User: The target is the bacterial mRNA interferase RelE/StbE.

Target sequence: MEVVFTKTFLKDLAKVFPVKRRKEIEHFIFEELQLVSSLEEIDFAEKMKGHKNFYKIRFGDYRMGIYRLENRIELKRVLHRKEIYKYFP

Starting nanobody, numbered sequentially: AVQLQASGGGFVQPGGSLRLSCAASGFTGSIYMMGWFRQAPGKEREFVSYIFWDSGSTYYEDSVKGRFTISRDNSKNTVYLQMNSLRAEDTATYYCAALELSFATMKISTYWGQGTQVTVSS

The two are predicted to dock like this:
Amino acid sequence: MEVVFTKTFLKDLAKVFPVKRRKEIEHFIFEELQLVSSLEEIDFAEKMKGHKNFYKIRFGDYRMGIYRLENRIELKRVLHRKEIYKYFP
Amino acid sequence: AVQLQASGGGFVQPGGSLRLSCAASGFTGSIYMMGWFRQAPGKEREFVSYIFWDSGSTYYEDSVKGRFTISRDNSKNTVYLQMNSLRAEDTATYYCAALELSFATMKISTYWGQGTQVTVSS
Repeated sequence: MEVVFTKTFLKDLAKVFPVKRRKEIEHFIFEELQLVSSLEEIDFAEKMKGHKNFYKIRFGDYRMGIYRLENRIELKRVLHRKEIYKYFP
Repeated sequence: AVQLQASGGGFVQPGGSLRLSCAASGFTGSIYMMGWFRQAPGKEREFVSYIFWDSGSTYYEDSVKGRFTISRDNSKNTVYLQMNSLRAEDTATYYCAALELSFATMKISTYWGQGTQVTVSS
């Protein structure tokens, strides 16, 4: 599984509050994401209705927006639930 | 090529201590975090601890909290795991891992060391 990010994703991640929430997201990237063969294996990963290959993952009040192709996952955004649908997909 | 060289494992009695080292080389991007995982025979690999490379912030699995301490030496690209008050349940192969961010390719990559055996037995 190839995982890629954007500069925007890193800027989003740096703004996640509280720090405990940011660490939970970083832990997911480091530990869990490397172990899955499919996003459907992740209980809280949801397909975005009307948008092929776009998924969201819930971390409390935050959502990580990802795009998936074959063996590639793109970490696109991680924003508050009130913000993410303005910018993602 | 990226290499993670883990060392410091061995045989120790319950209550004893060991210090693991993992030296990282060959990265073309930035180390974001390094950590330790372990796998006992017949069990799945489990998380032990990690450290964020820039800030030095740490995180521990509950079962090792207060007994294990992760640290780093940025000048040597090396992470350490000080393991105190060892128990039979800590017997496992310990693997270091590193998460690299490459701004040239925009990839997140995880690399694994070959592991070092820790055996806690009377």

Expert: Every structure and outcome here is computed, not measured in an assay.

User: In what direction, if any, would the nanobody mutation L99G move binding?

Expert: Sharply downward, the prediction says. Leu99 in CDR3 rests against the target's Ile29 and Phe30, and the glycine mutant has no reliable placement. Removing the side chain probably leaves that hydrophobic patch uncovered. The starting design remains the incumbent.

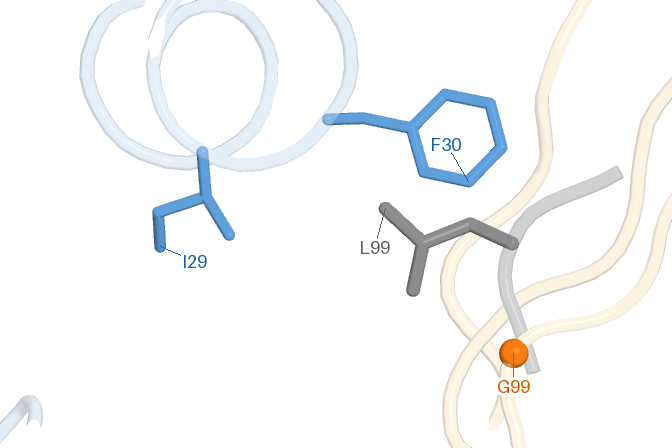
L99G beside target Ile29 and Phe30, with the old side chain gray, the new orange and target residues blue. Only one of the repeated predictions is pictured each time, with dashes for its possible hydrogen bonds; the text goes by what most predictions agree on, which may be fewer bonds.

User: With A98W, S102W and F103K together, is binding tightened or loosened?

Expert: Greatly loosened, by the look of the prediction. In CDR3, Ala98 grazes target Phe30, Ser102 grazes target Phe5, and Phe103 covers target Phe5 and Leu10. The mutant finds no convincing fit. Bulky tryptophans or a charge on a hydrophobic patch could be responsible, but their effects can't be separated.

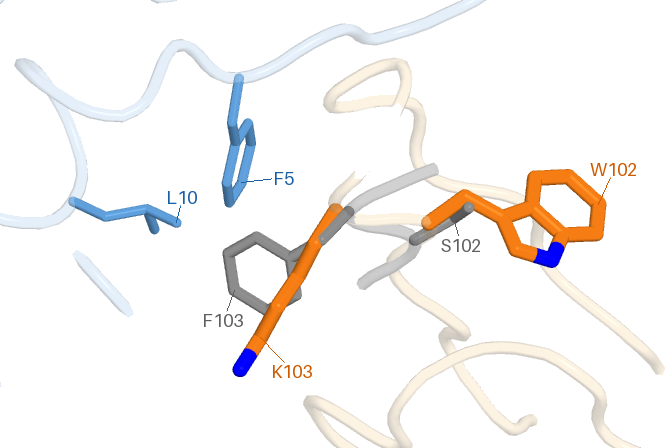
F103K and S102W with target Phe5 and Leu10.

User: Is it true that L99Y would leave binding unaffected?

Expert: No, predicted binding drops steeply. Leucine's fit against target Ile29 and Phe30 gives way to an uncertain complex. Tyrosine's large, rigid ring may not fit the space.

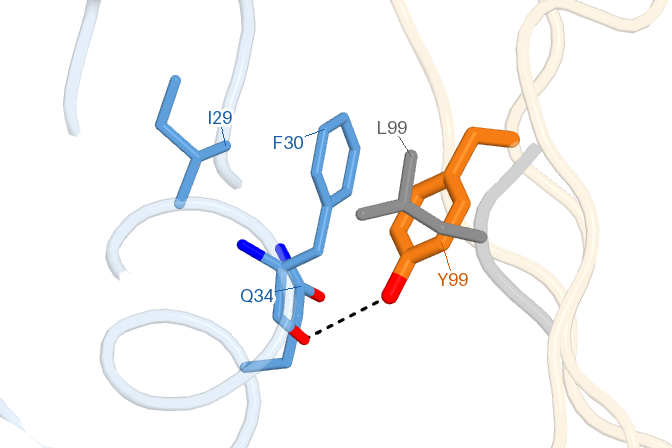
L99Y with target Ile29, Phe30 and Gln34.

User: Which way, if any, would G35L move binding?

Expert: Far downward, as modelled. Gly35 in CDR1 only brushes target Phe30, and with leucine the nanobody can't be placed reliably. Having no side chain here may leave room for the target's ring.

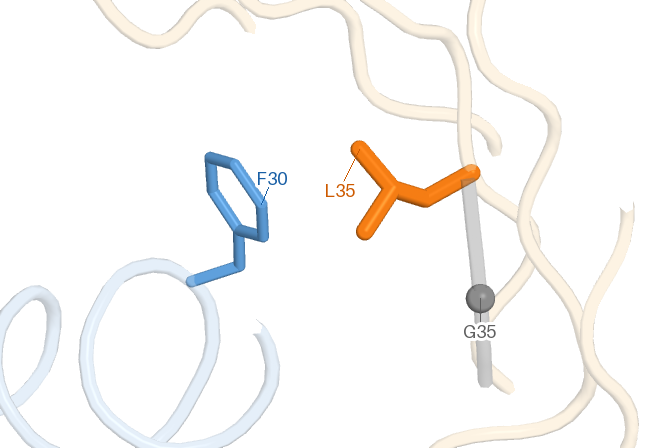
G35L with target Phe30.

User: Does G35E tighten or loosen binding?

Expert: It is predicted to loosen it severely, again without a dependable bound arrangement. Glutamate adds a charge near target Phe30, but since neutral leucine also fares badly, size is the likelier shared problem.

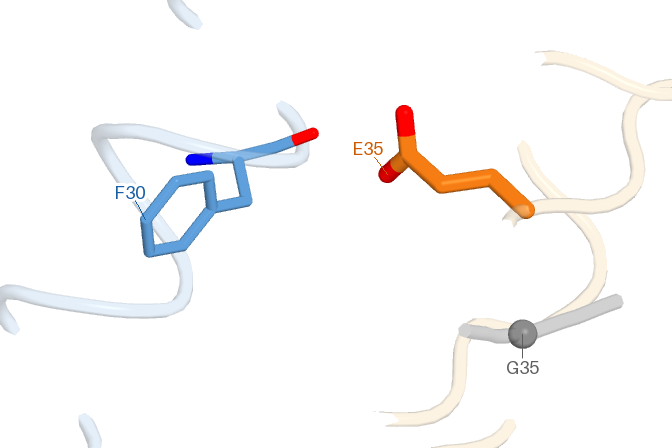
G35E beside target Phe30.

User: Would S102N leave binding unaffected?

Expert: No, computed binding rises, and this mutant becomes the incumbent. Serine and asparagine both merely skim target Phe5, so the contacts don't explain the gain.

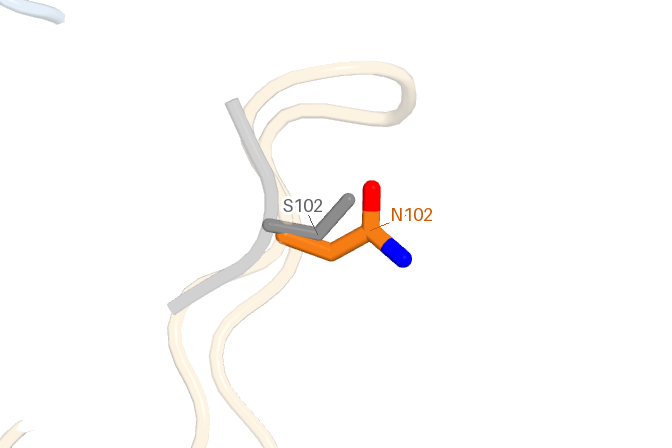
S102N, with no target residue near enough to draw.

User: In what direction, if any, would L99F move binding?

Expert: Steeply downward, in the prediction. The incumbent's Leu99 leans on target Phe30, while the mutant has no clear docking position. With glycine and tyrosine also disfavored, this site seems to need leucine's shape as well as its hydrophobicity.

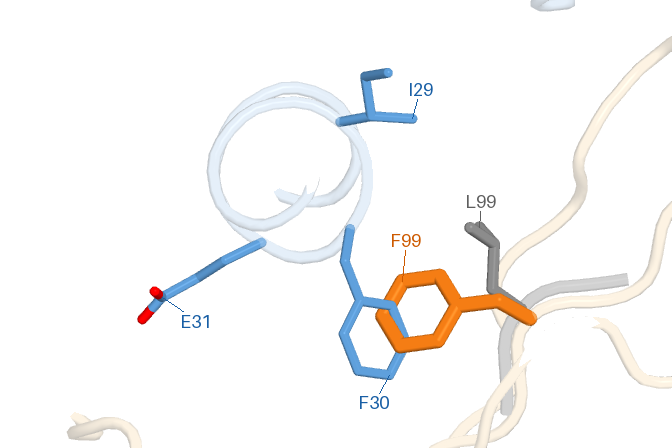
The L99F mutant laid onto the earlier design's pose, with target Ile29, Phe30 and Glu31.

User: With L101F, is binding tightened or loosened?

Expert: Much loosened, going by the model. Leu101 in CDR3 nestles against target Phe5 and Leu10, and phenylalanine leaves the complex unresolved. Its ring may be too broad for that spot.

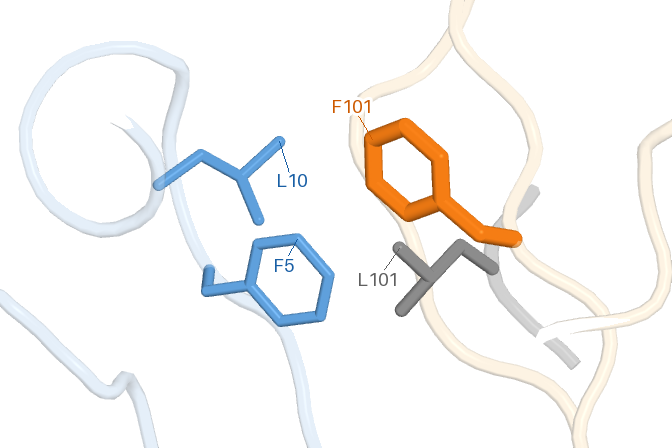
L101F with target Phe5 and Leu10.

User: Is it true that F52Y would make no difference to binding?

Expert: No, binding is expected to rise. Phe52 in CDR2 lies against target Glu26. Tyrosine keeps that contact and adds a hydrogen bond to the same residue, a plausible source of the gain because a hydroxyl pairs well with a carboxylate. F52Y joins S102N in the incumbent.

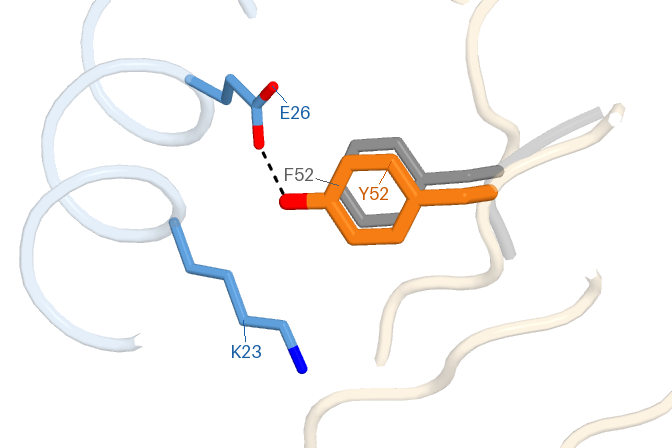
F52Y with target Lys23 and Glu26.

User: Which way, if any, would S30D, L101I and S109R together move binding?

Expert: Upward, by prediction, and all three are carried forward. Position 30 in CDR1 makes no lasting target contact before or after. In CDR3, Ile101 meets target Phe5 and Leu10 as leucine does, and Arg109, like serine, hardly reaches target Gln34. These contacts single out no cause.

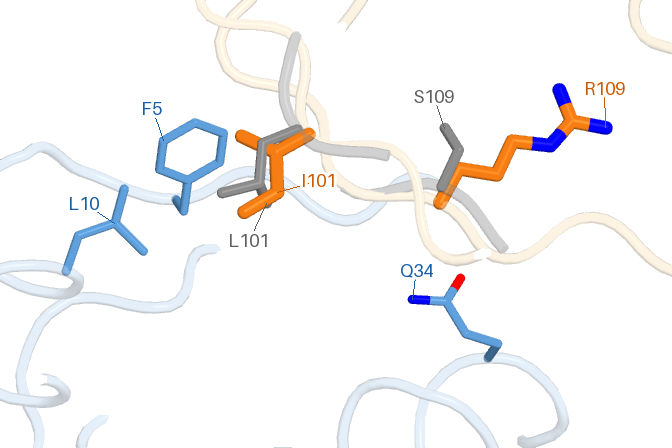
L101I and S109R with target Phe5, Leu10 and Gln34.

User: With Y52R, is binding tightened or loosened?

Expert: Seemingly neither, as computed, so Tyr52 stays. Arginine trades tyrosine's packing against target Lys23 and Glu26, and its hydrogen bond, for a salt bridge to Glu26. Binder Met33 and Phe103 also gain contacts with target Glu26 and Lys7, respectively. Either polar partner appears to suit this glutamate.

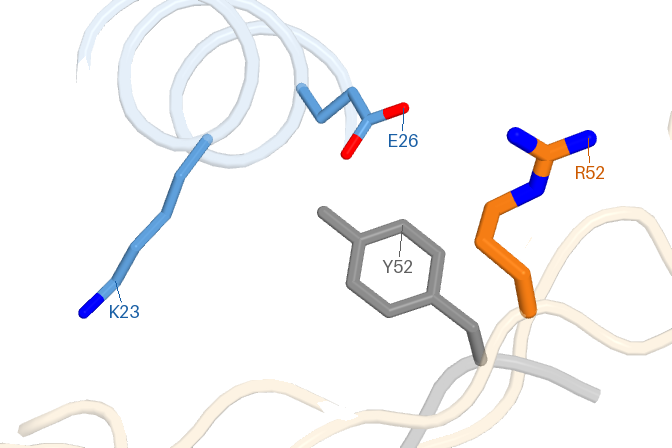
Y52R with target Lys23 and Glu26.

User: Would T110H leave binding unaffected?

Expert: No, modelled binding falls a long way. Thr110 in CDR3 touches target Phe30 and Gln34 and hydrogen-bonds to Phe30's backbone. Histidine keeps Gln34 but bonds to the target's Ile29 backbone instead. Binder Phe47, Tyr50 and Tyr59 gain contacts, yet Arg45 loses its salt bridge to target Glu31, and Ala97 loses target Phe30. The ring may push the interface out of position.

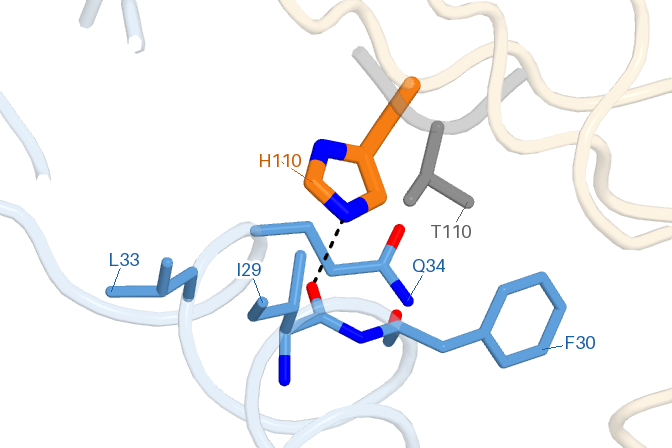
T110H with target Ile29, Phe30, Leu33 and Gln34.

User: In what direction, if any, would M33I move binding?

Expert: Strongly downward, the model suggests. Both side chains reach target Phe30 from CDR1, but binder Tyr52 loses target Lys23, and binder Ile108 loses target Ile29. Branched isoleucine may displace its neighbors where flexible methionine adapts.

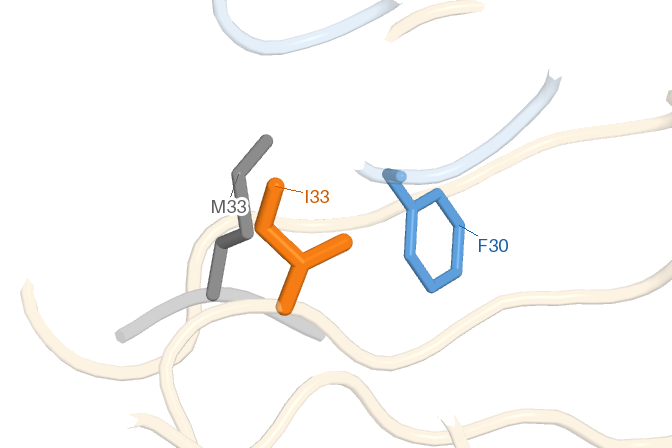
M33I with target Phe30.

User: Does reverting with I101L tighten or loosen binding?

Expert: Apparently neither, in the prediction, so Ile101 stays. Both residues sit against target Phe5 and Leu10, while binder Tyr50 and Ile108 pick up target Phe30 and Val4, respectively. This suggests the earlier triple mutant owes its gain to S30D, S109R or both.

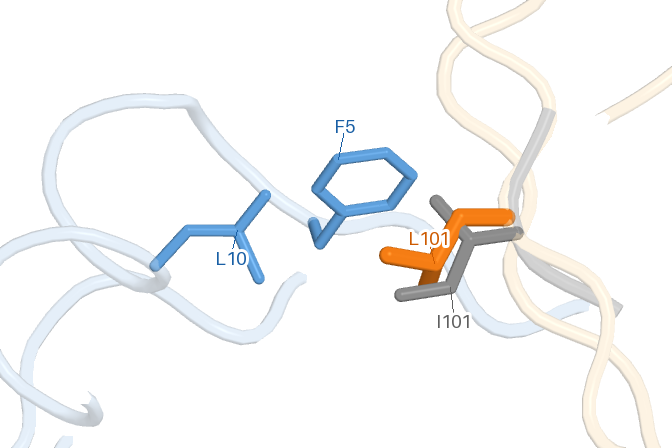
I101L with target Phe5 and Leu10.

User: Is it true that T110S would leave binding unaffected?

Expert: No, predicted binding drops heavily. Serine retains the packing and backbone hydrogen bond with target Phe30 but loses Gln34. Binder Tyr32, Phe47 and Tyr52 also lose packing against target Glu26, His27 and Lys23, respectively. Threonine's methyl group seems to help seat the wider interface.

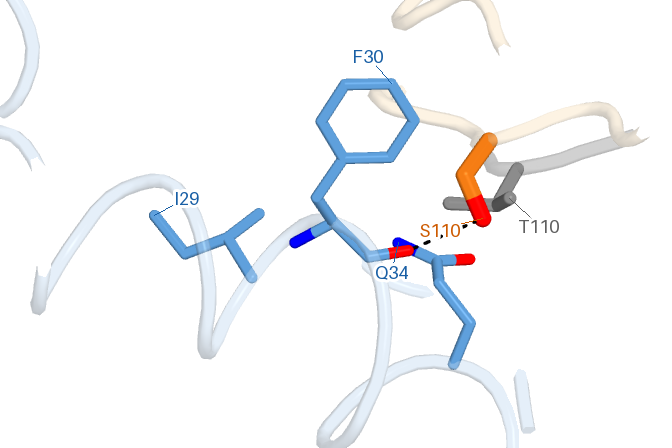
T110S with target Ile29, Phe30 and Gln34.

User: Which way, if any, would Y32R move binding?

Expert: Far downward, as computed. Tyr32 in CDR1 both presses against and hydrogen-bonds to target Glu26, whereas the mutant yields no trustworthy complex. Arginine's charge complements glutamate, so the loss of the ring's shape may be what matters.

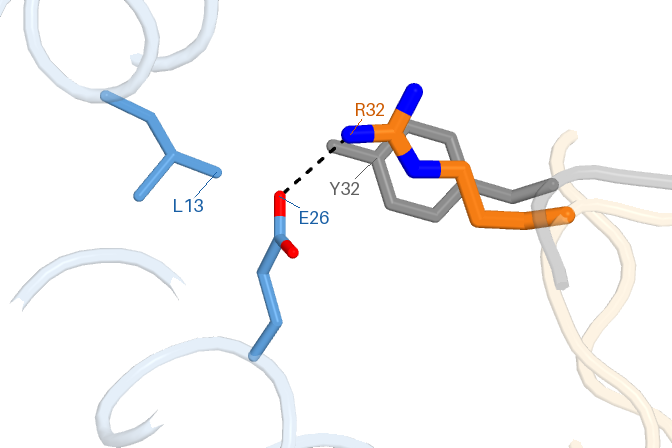
Y32R with target Leu13 and Glu26.

User: With A97V, is binding tightened or loosened?

Expert: Greatly loosened, judging by the prediction. Ala97 in CDR3 sits against target Phe30, and valine leaves the nanobody's placement uncertain. There is probably no room for a branched side chain.

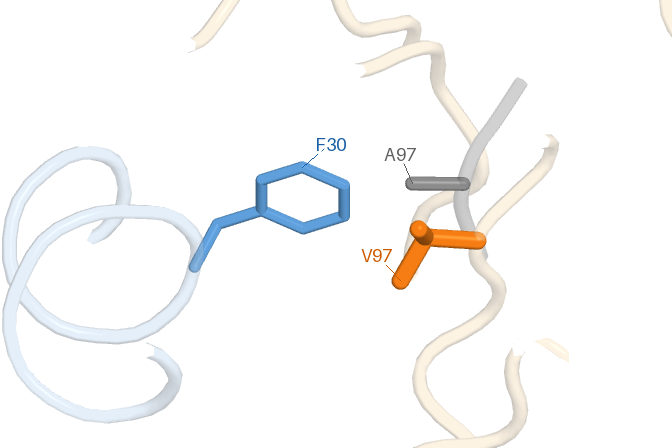
A97V with target Phe30.

User: Would T110Q leave binding unaffected?

Expert: No, binding is expected to fall sharply. No reliable arrangement replaces threonine's contacts with target Phe30 and Gln34. Together with histidine and serine, this suggests that hydrogen bonding is insufficient without threonine's compact, branched shape.

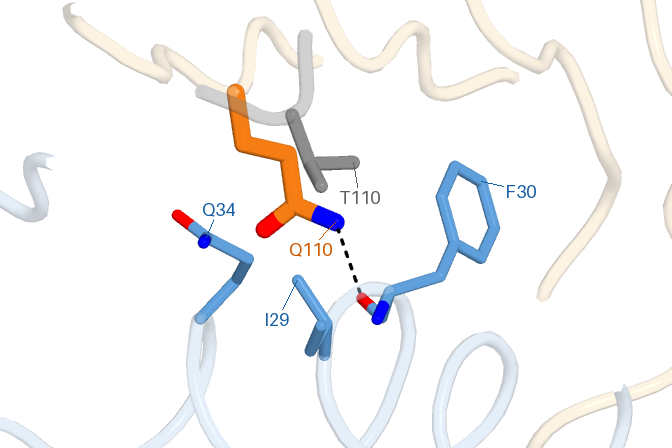
T110Q with target Ile29, Phe30 and Gln34.

User: Which design comes out best overall?

Expert: The incumbent, carrying S30D, F52Y, L101I, S102N and S109R. Its predicted binding is far better than the start's, with moderate confidence in the modelled interface.

Final sequence: AVQLQASGGGFVQPGGSLRLSCAASGFTGDIYMMGWFRQAPGKEREFVSYIYWDSGSTYYEDSVKGRFTISRDNSKNTVYLQMNSLRAEDTATYYCAALEINFATMKIRTYWGQGTQVTVSS

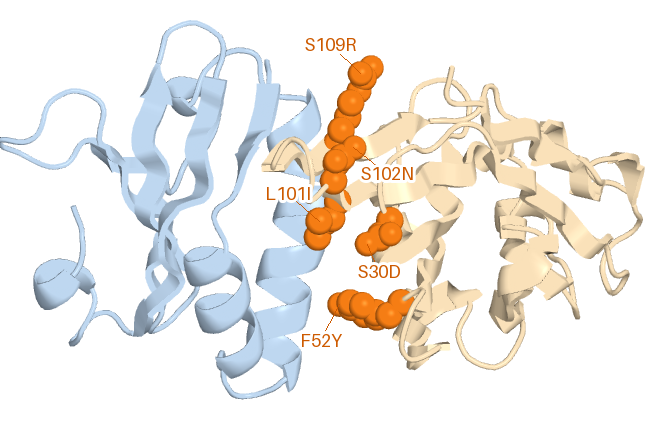
The final complex, with the target pale blue, the binder pale orange and side chains that differ from the start as orange spheres.

User: What does this target want from a binder?

Expert: The predictions favor a close hydrophobic fit around the target's helical Phe30: flexible Met33, aromatic Phe37, small Ala97, aliphatic Leu99 and hydrogen-bonding Thr110 on the binder, with Gly35 apparently leaving room.

Along the target's strand, binder Met106 and Ile108 form backbone hydrogen bonds with target Phe5 and Val3. Binder Phe103 and either isoleucine or leucine at 101 cover target Phe5 and Leu10. Asparagine is favored over serine at 102, for unclear reasons.

The target's glutamates take polar partners. Glu26 pairs with binder Tyr32 and with tyrosine or arginine at 52, while target Glu31 and Glu2 form salt bridges with binder Arg45 and Lys107. Binder Phe47 and Tyr50 add aromatic contacts with target His27.

On the binder, the predictions disfavor added bulk at 35 or 97, rings at 99 or 101, glycine at 99, isoleucine at 33, arginine at 32, and both smaller and larger replacements for Thr110.